# Substitutions in a nanobody against a DUF3168 domain-containing protein

The target was a DUF3168 domain-containing protein, or possibly one domain of it, and the binder was a 119-residue nanobody (VHH).

Target sequence: MSIAAIRQGLGANLGTIRGLRVAETIPDQVNPPQAVVALQSVTYDGALRGGLTTYSFMVTLIVGRASERTAQRILDGYISPGDGAIKNAIESDKTLGGSCYDVRVEAMSSVGSLTIGEVNYLAADFTVTVYGN

Starting nanobody: QVQLVESGGGLVQAGGSLRLSCAASGSISSIIFMGWYRQAPGKQRELVATILSDGNIIYADSVKGRFTISRDNAKNTVYLQMNSLKPEDTAVYYCRHAFYDGSNIFGYWGQGTQVTVSS

Predicted complex (target, then binder):
Amino acid sequence: MSIAAIRQGLGANLGTIRGLRVAETIPDQVNPPQAVVALQSVTYDGALRGGLTTYSFMVTLIVGRASERTAQRILDGYISPGDGAIKNAIESDKTLGGSCYDVRVEAMSSVGSLTIGEVNYLAADFTVTVYGN
Amino acid sequence: QVQLVESGGGLVQAGGSLRLSCAASGSISSIIFMGWYRQAPGKQRELVATILSDGNIIYADSVKGRFTISRDNAKNTVYLQMNSLKPEDTAVYYCRHAFYDGSNIFGYWGQGTQVTVSS
């Protein structure tokens, strides 16, 4: 089981959402709506057990320019439960293409602006936990 | 745009065999993984078999030794050979395909094909 396979599985689940672009790093040119999948931390087993590793990822969703009236409405669709929602897409295959045991979207942890170059975008972060070995 | 077309499902007696095929059409640059999932009535969709981008193959414990996944890269097609079928294998089988187009990652599900195993 590899971190690359887990990241690709997260990307493939997000990539089922029509119109959403999914990247592994913030690209030179942002094309909203766009999601970026980033590993945050790895928690290895303690002394009591082997064979379980927990991966914490952050999915940053970049919706559109922060000044656009429709950006908040679009963001609400990604946050709300239902078709096209980030949580539903990530959890639609809990094995992430066979790369892990389970995945859970823990929270949408923040909403705010993200400055890339001189442009401010409306963005939201989703905290994702992956259980593997 | 990519479309996935499953075929090969049907009704078979316990102990029999079926071969499922899933052909991907459209513009495909780089395959990340291909696989088969199934969903029985009243149950969640579960992984059956997948071929990962590094070539490693994962099988569900319930099908190991009975099912074999393979691929034909020239035809963008993944196969599932199902032998020694049991009534418990009755489900709708879904093909899944993930690929990278040079910039973005995409994931697609097929429409599903029914497999029914009678005792």

The site comprised a helical stretch of the target from A5 to T16, strand residues R21 to A23 and Q34, and loop residues E24, D93, T95, G97 and G98. Numbering runs sequentially along each chain and follows no antibody scheme. The structures were modeled, and every effect on binding is a prediction rather than a measurement. Each candidate was compared with the parent sequence, meaning the best nanobody up to that point.

## F106L and G107L

In the nanobody's CDR3, F106 grazed target A12 and G15, while G107 shared a backbone-to-backbone hydrogen bond with G15. With leucine at both positions, the candidate was predicted to bind far worse. It could not be placed reliably on the target, and this pairing alone did not show which substitution was responsible.

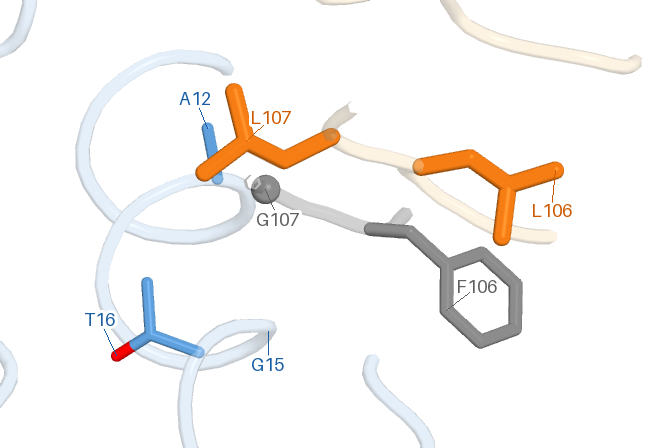
F106L and G107L near target A12, G15 and T16, with old side chains in gray, new ones in orange and target residues in blue. Throughout, dashed lines are the polar contacts of just the one model drawn; the discussion ignores those that don't recur across predictions.

## S53G and G107L

This candidate combined G107L with removal of the CDR2 serine side chain that hydrogen-bonded to target Q8. It was far inferior by the score. No dependable pose emerged, and the effect of S53G could not be separated from that of the leucine.

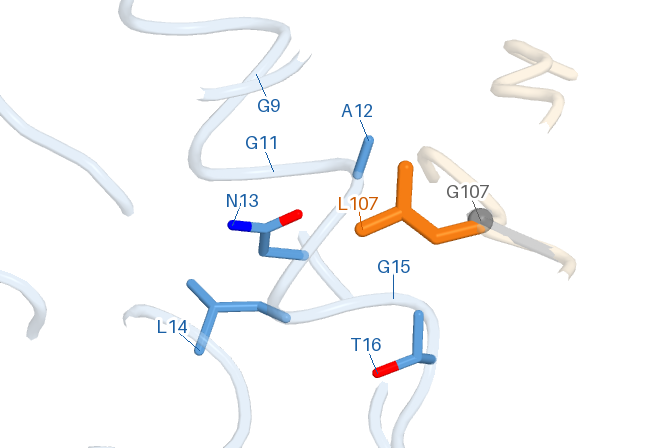
G107L laid onto the parent's pose, beside target residues including A12, N13, G15 and T16.

## I32L and G107E

CDR1 residue I32, which rested against target Q8, became leucine, and the glycine bonded to target G15 became glutamate. The pair was predicted to be very harmful. The binding mode was uncertain, with the added bulk and charge at 107 a likelier cause than the swap between similar hydrophobic residues.

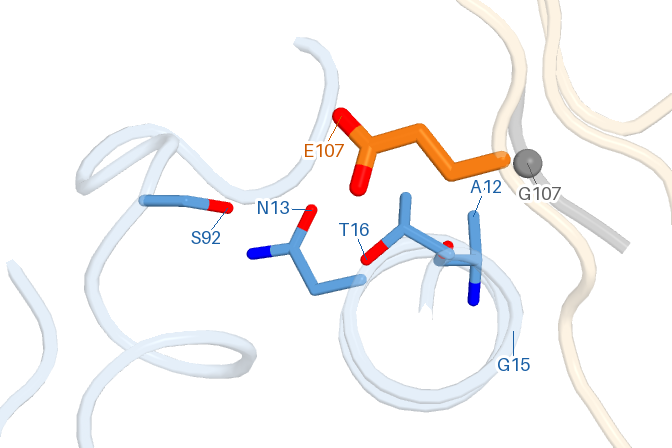
G107E overlaid on the parent's pose, with target A12, N13, G15, T16 and S92.

## G107L

Here leucine alone replaced the glycine that met the backbone of target G15. Predicted binding was far worse, and the model found no convincing placement. G107L was therefore sufficient for a loss like those in the pairs containing it. A backbone hydrogen bond requires the two chains to approach closely, which probably left no room for a leucine.

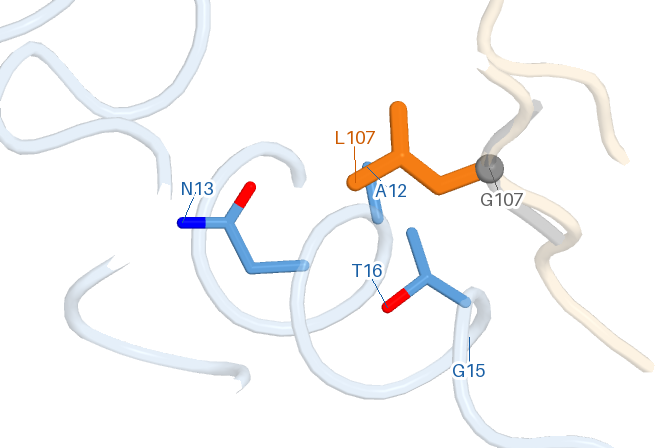
G107L superimposed on the parent's pose, next to target A12, N13, G15 and T16.

## G107D

Aspartate, a short acidic residue, took the place of the same glycine opposite target G15. The score put this candidate far below the parent sequence, and its pose was unresolved. Since a polar side chain fared like a hydrophobic one, the difficulty seemed to lie in space or backbone shape.

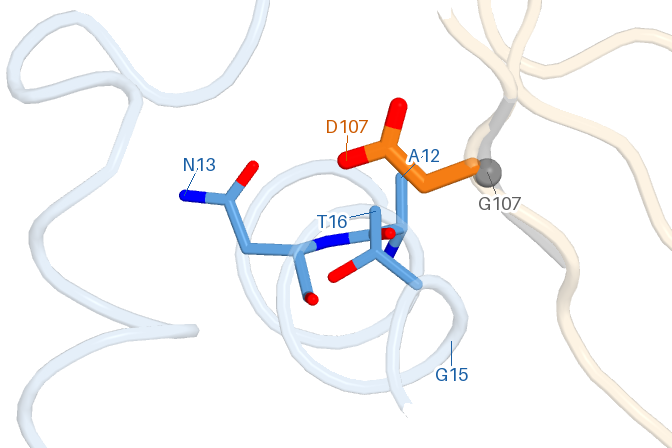
G107D placed in the parent's pose, alongside target A12, N13, G15 and T16.

## L52H and G107E

CDR2 residue L52, in faint contact with target G97, became histidine, while glutamate replaced the glycine at target G15. Together they were predicted to be very harmful. There was no trustworthy interface to inspect, and with G107 also changed, little could be learned about the histidine.

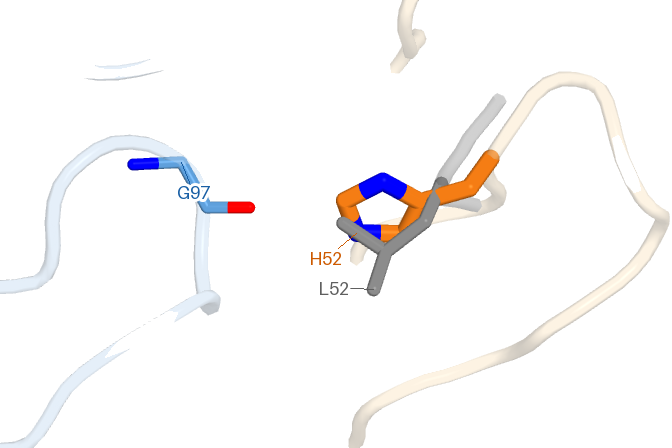
L52H laid onto the parent's pose, near target G97.

## F33S

The aromatic ring of CDR1 residue F33 lay against target A12 and G97, spanning helix and loop. With serine there, the nanobody was predicted to bind worse. S33 kept no consistent contact, although nanobody I58 now packed against target G98. Serine was presumably too small to cover the surface that the ring had buried.

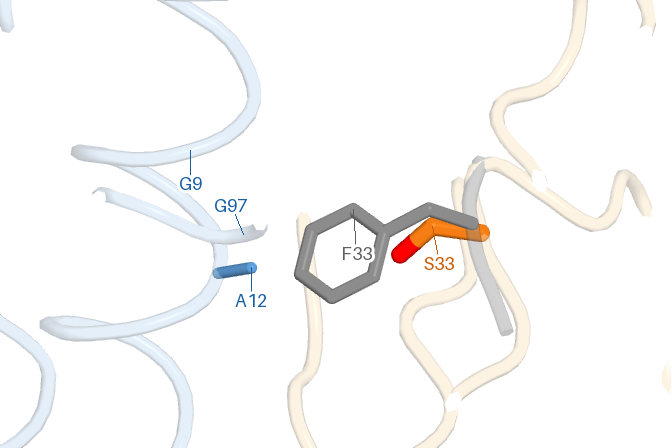
F33S with target G9, A12 and G97.

## A98G

This substitution removed the methyl group of CDR3 residue A98, which only brushed target A12. The candidate was inferior by the score. Glycine kept the same light touch, so the contacts did not explain the loss. Extra flexibility at the base of CDR3 was one possibility.

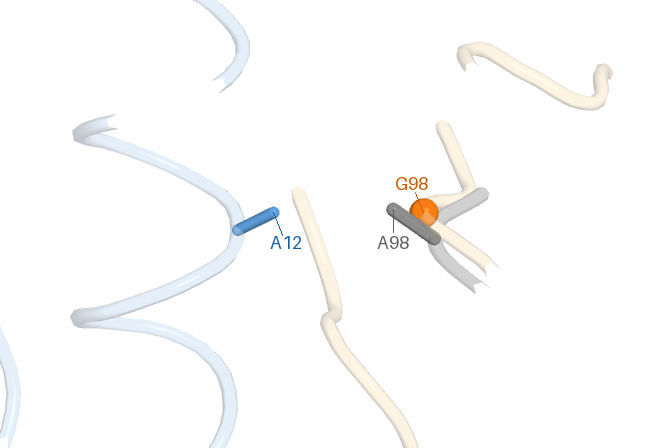
A98G beside target A12.

## G107K

A long, positively charged lysine replaced the glycine hydrogen-bonded to target G15. The substitution was predicted to be very harmful, and no reliable complex was obtained. Basic, acidic and hydrophobic side chains had now behaved alike, suggesting a need for glycine's small size or unusual backbone freedom.

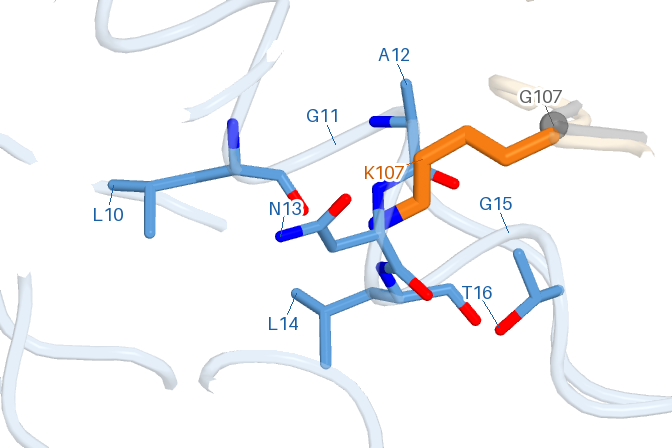
G107K overlaid on the parent's pose, along target L10 to T16.

## T50L and R96Y

CDR2 residue T50, which skimmed target G97 and G98, became leucine. Tyrosine replaced CDR3 residue R96, which made a hydrogen bond to target N13 and a salt bridge with target D93. This candidate was predicted to bind far worse and had no well-defined pose. Tyrosine cannot supply arginine's positive charge, a plausible cause, though the leucine may also have contributed.

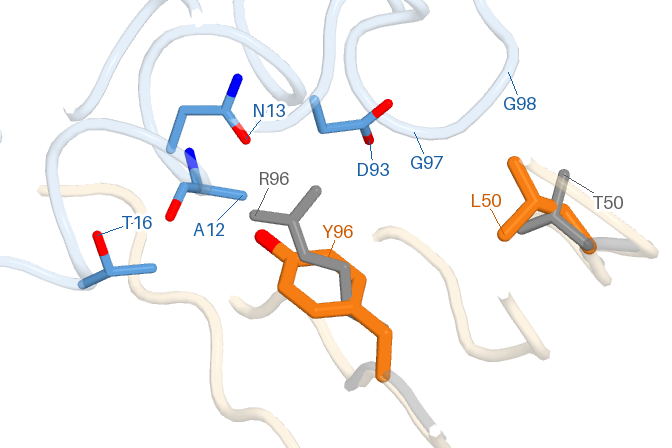
R96Y and T50L set in the parent's pose, with target residues including N13, D93, G97 and G98.

## S103G

Glycine replaced CDR3 residue S103, which had only marginal contact with target V22. The change was predicted to be helpful, and this candidate succeeded the starting design as the parent sequence.

G103 still only grazed V22, but nanobody Y100 gained hydrogen bonds to target Q8 and E24 and packed against E24. Meanwhile, nanobody S53 lost its hydrogen bond to target Q8, and nanobody N104 lost its bond to the backbone of target V22. Glycine may have let the loop settle so that the tyrosine could reach these polar partners.

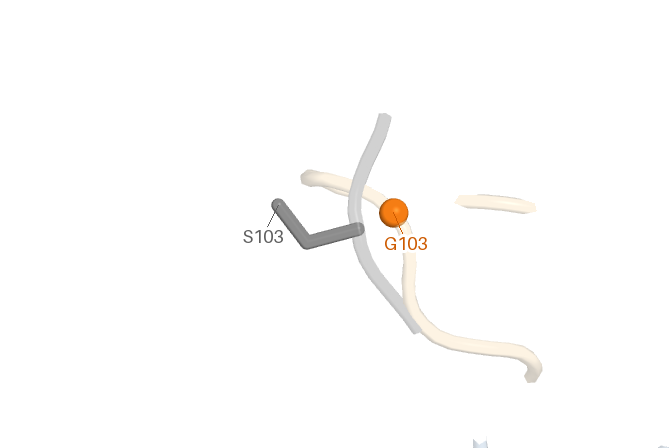
S103G, with no target residue near enough to be drawn.

## G107D with G103 in place

Aspartate was again substituted for the glycine facing target G15, now in the new parent sequence. The result was far inferior by the score, with no credible placement on the target. Whatever freedom G103 gave CDR3, it apparently did not accommodate aspartate at 107.

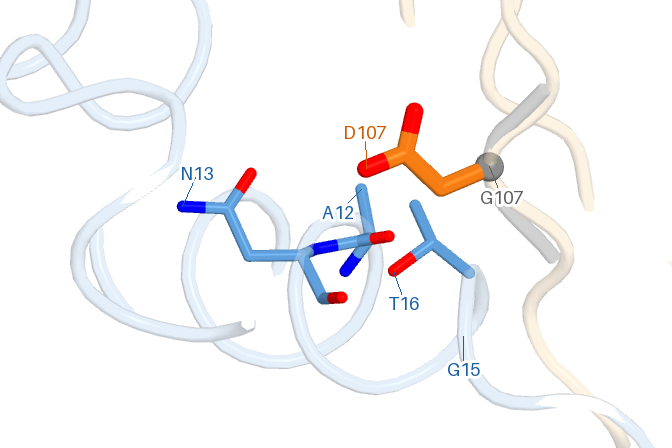
G107D superimposed on the parent's pose, near target A12, N13, G15 and T16.

## I32A and L52F

Nanobody I32, packed against target Q8, was shortened to alanine, and L52, at the edge of contact with target G97, was enlarged to phenylalanine. The candidate was predicted to bind better, so both substitutions joined S103G in the parent sequence.

A32 retained the contact with Q8, and F52 reached target A5. Nanobody F33 added packing against target Q8 and G9, and T50 gained a hydrogen bond to the backbone of target G97, while nanobody I105 lost its packing against target E24. The smaller residue may have let the helix sit closer as the new ring covered more of it, but neither substitution was tested alone.

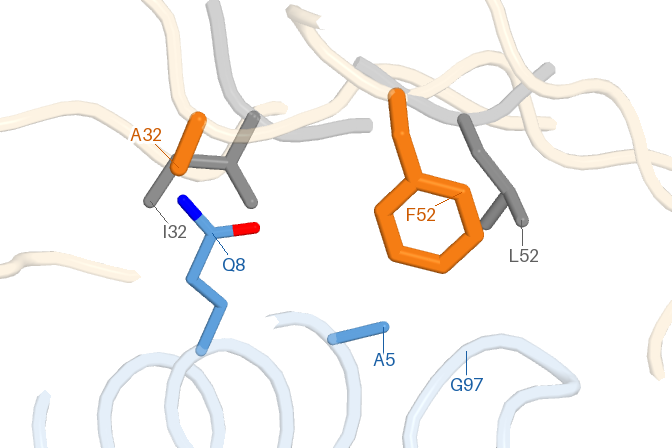
L52F and I32A with target A5, Q8 and G97.

## F52L and R96N

Nanobody F52, lying against target A5, reverted to leucine, and asparagine replaced the arginine that engaged target N13 and D93. The combination was predicted to be very harmful and was not kept.

The pose shifted, leaving nanobody L52 scarcely touching target A5 and G97, and N96 without a stable partner. The hydrogen bond from nanobody T50 to target G97 also disappeared. Leucine had been compatible with earlier parent sequences, so loss of arginine's reach and charge was the likelier main cause, although it was not isolated.

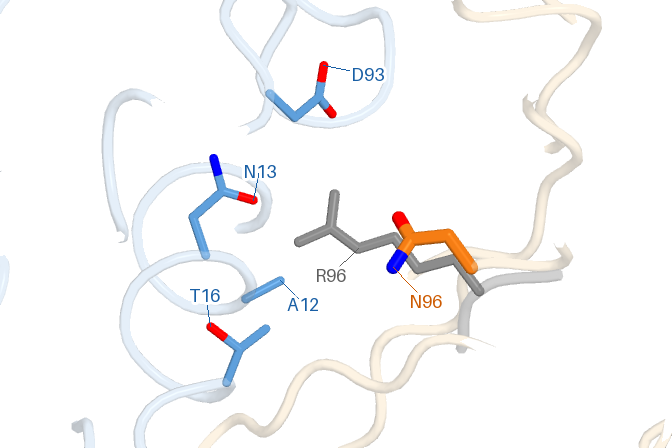
R96N with target A12, N13, T16 and D93.

## T50I and S53Y

Nanobody T50, which packed against target G97 and hydrogen-bonded to its backbone, became isoleucine. Nanobody S53, by now only brushing target Q8, became tyrosine. Binding was predicted to be far worse, and the parent sequence was retained.

The nanobody adopted a different pose. Its Y53 hydrogen-bonded to target K94 and the backbone of target V103 and leaned on target R104, while its I50 grazed the target's L52. Losing the threonine hydroxyl, adding a bulky ring, or both may have disfavored the earlier arrangement.

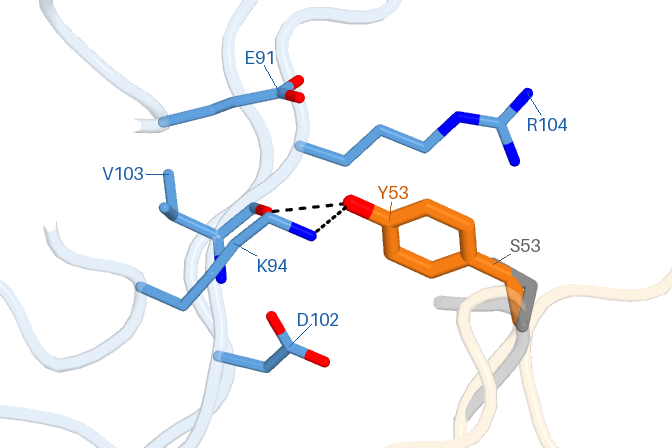
S53Y with the parent laid onto the new pose, near target E91, K94, D102, V103 and R104.

## The best design

The best design carried I32A, L52F and S103G. It was predicted to bind far better than the starting nanobody, and its interface was modeled with confidence.

Final nanobody: QVQLVESGGGLVQAGGSLRLSCAASGSISSIAFMGWYRQAPGKQRELVATIFSDGNIIYADSVKGRFTISRDNAKNTVYLQMNSLKPEDTAVYYCRHAFYDGGNIFGYWGQGTQVTVSS

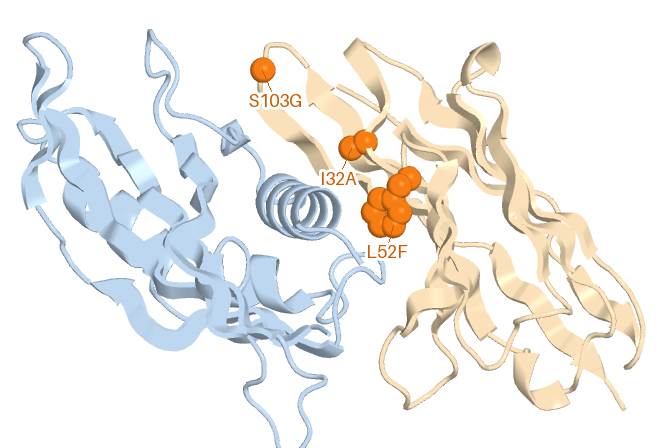
The whole final complex, with the target in pale blue, the nanobody in pale orange and the side chains that differ from the start as orange spheres.

## What this target wants from a binder

The predictions favored a CDR3 that met the target backbone to backbone, through G107 at target G15 and I105 at target V22, with the hydrophobic I105 also packing against target Q8 and G11. They favored a long, positive side chain at nanobody position 96, where arginine linked target N13 and D93, and framework Y37 also bonded to D93. Glycine was preferred to serine at 103, apparently because it helped nanobody Y100 engage target Q8 and E24.

Along the target's helix, the predictions favored aromatic rings over its small residues: nanobody F33 on G9 and A12, and nanobody F52 on A5, the latter introduced together with a small alanine at 32. Nanobody T50 offered a compact hydrogen-bonding side chain to the target's loop at G97.

The clearest change to avoid was replacing G107, since leucine, aspartate and lysine were each predicted to be very harmful alone, as were both pairs containing glutamate. Shrinking F33 or A98 was also disfavored. Replacing R96, or putting a larger hydrophobic residue at 50, looked risky as well, though that evidence came only from paired substitutions.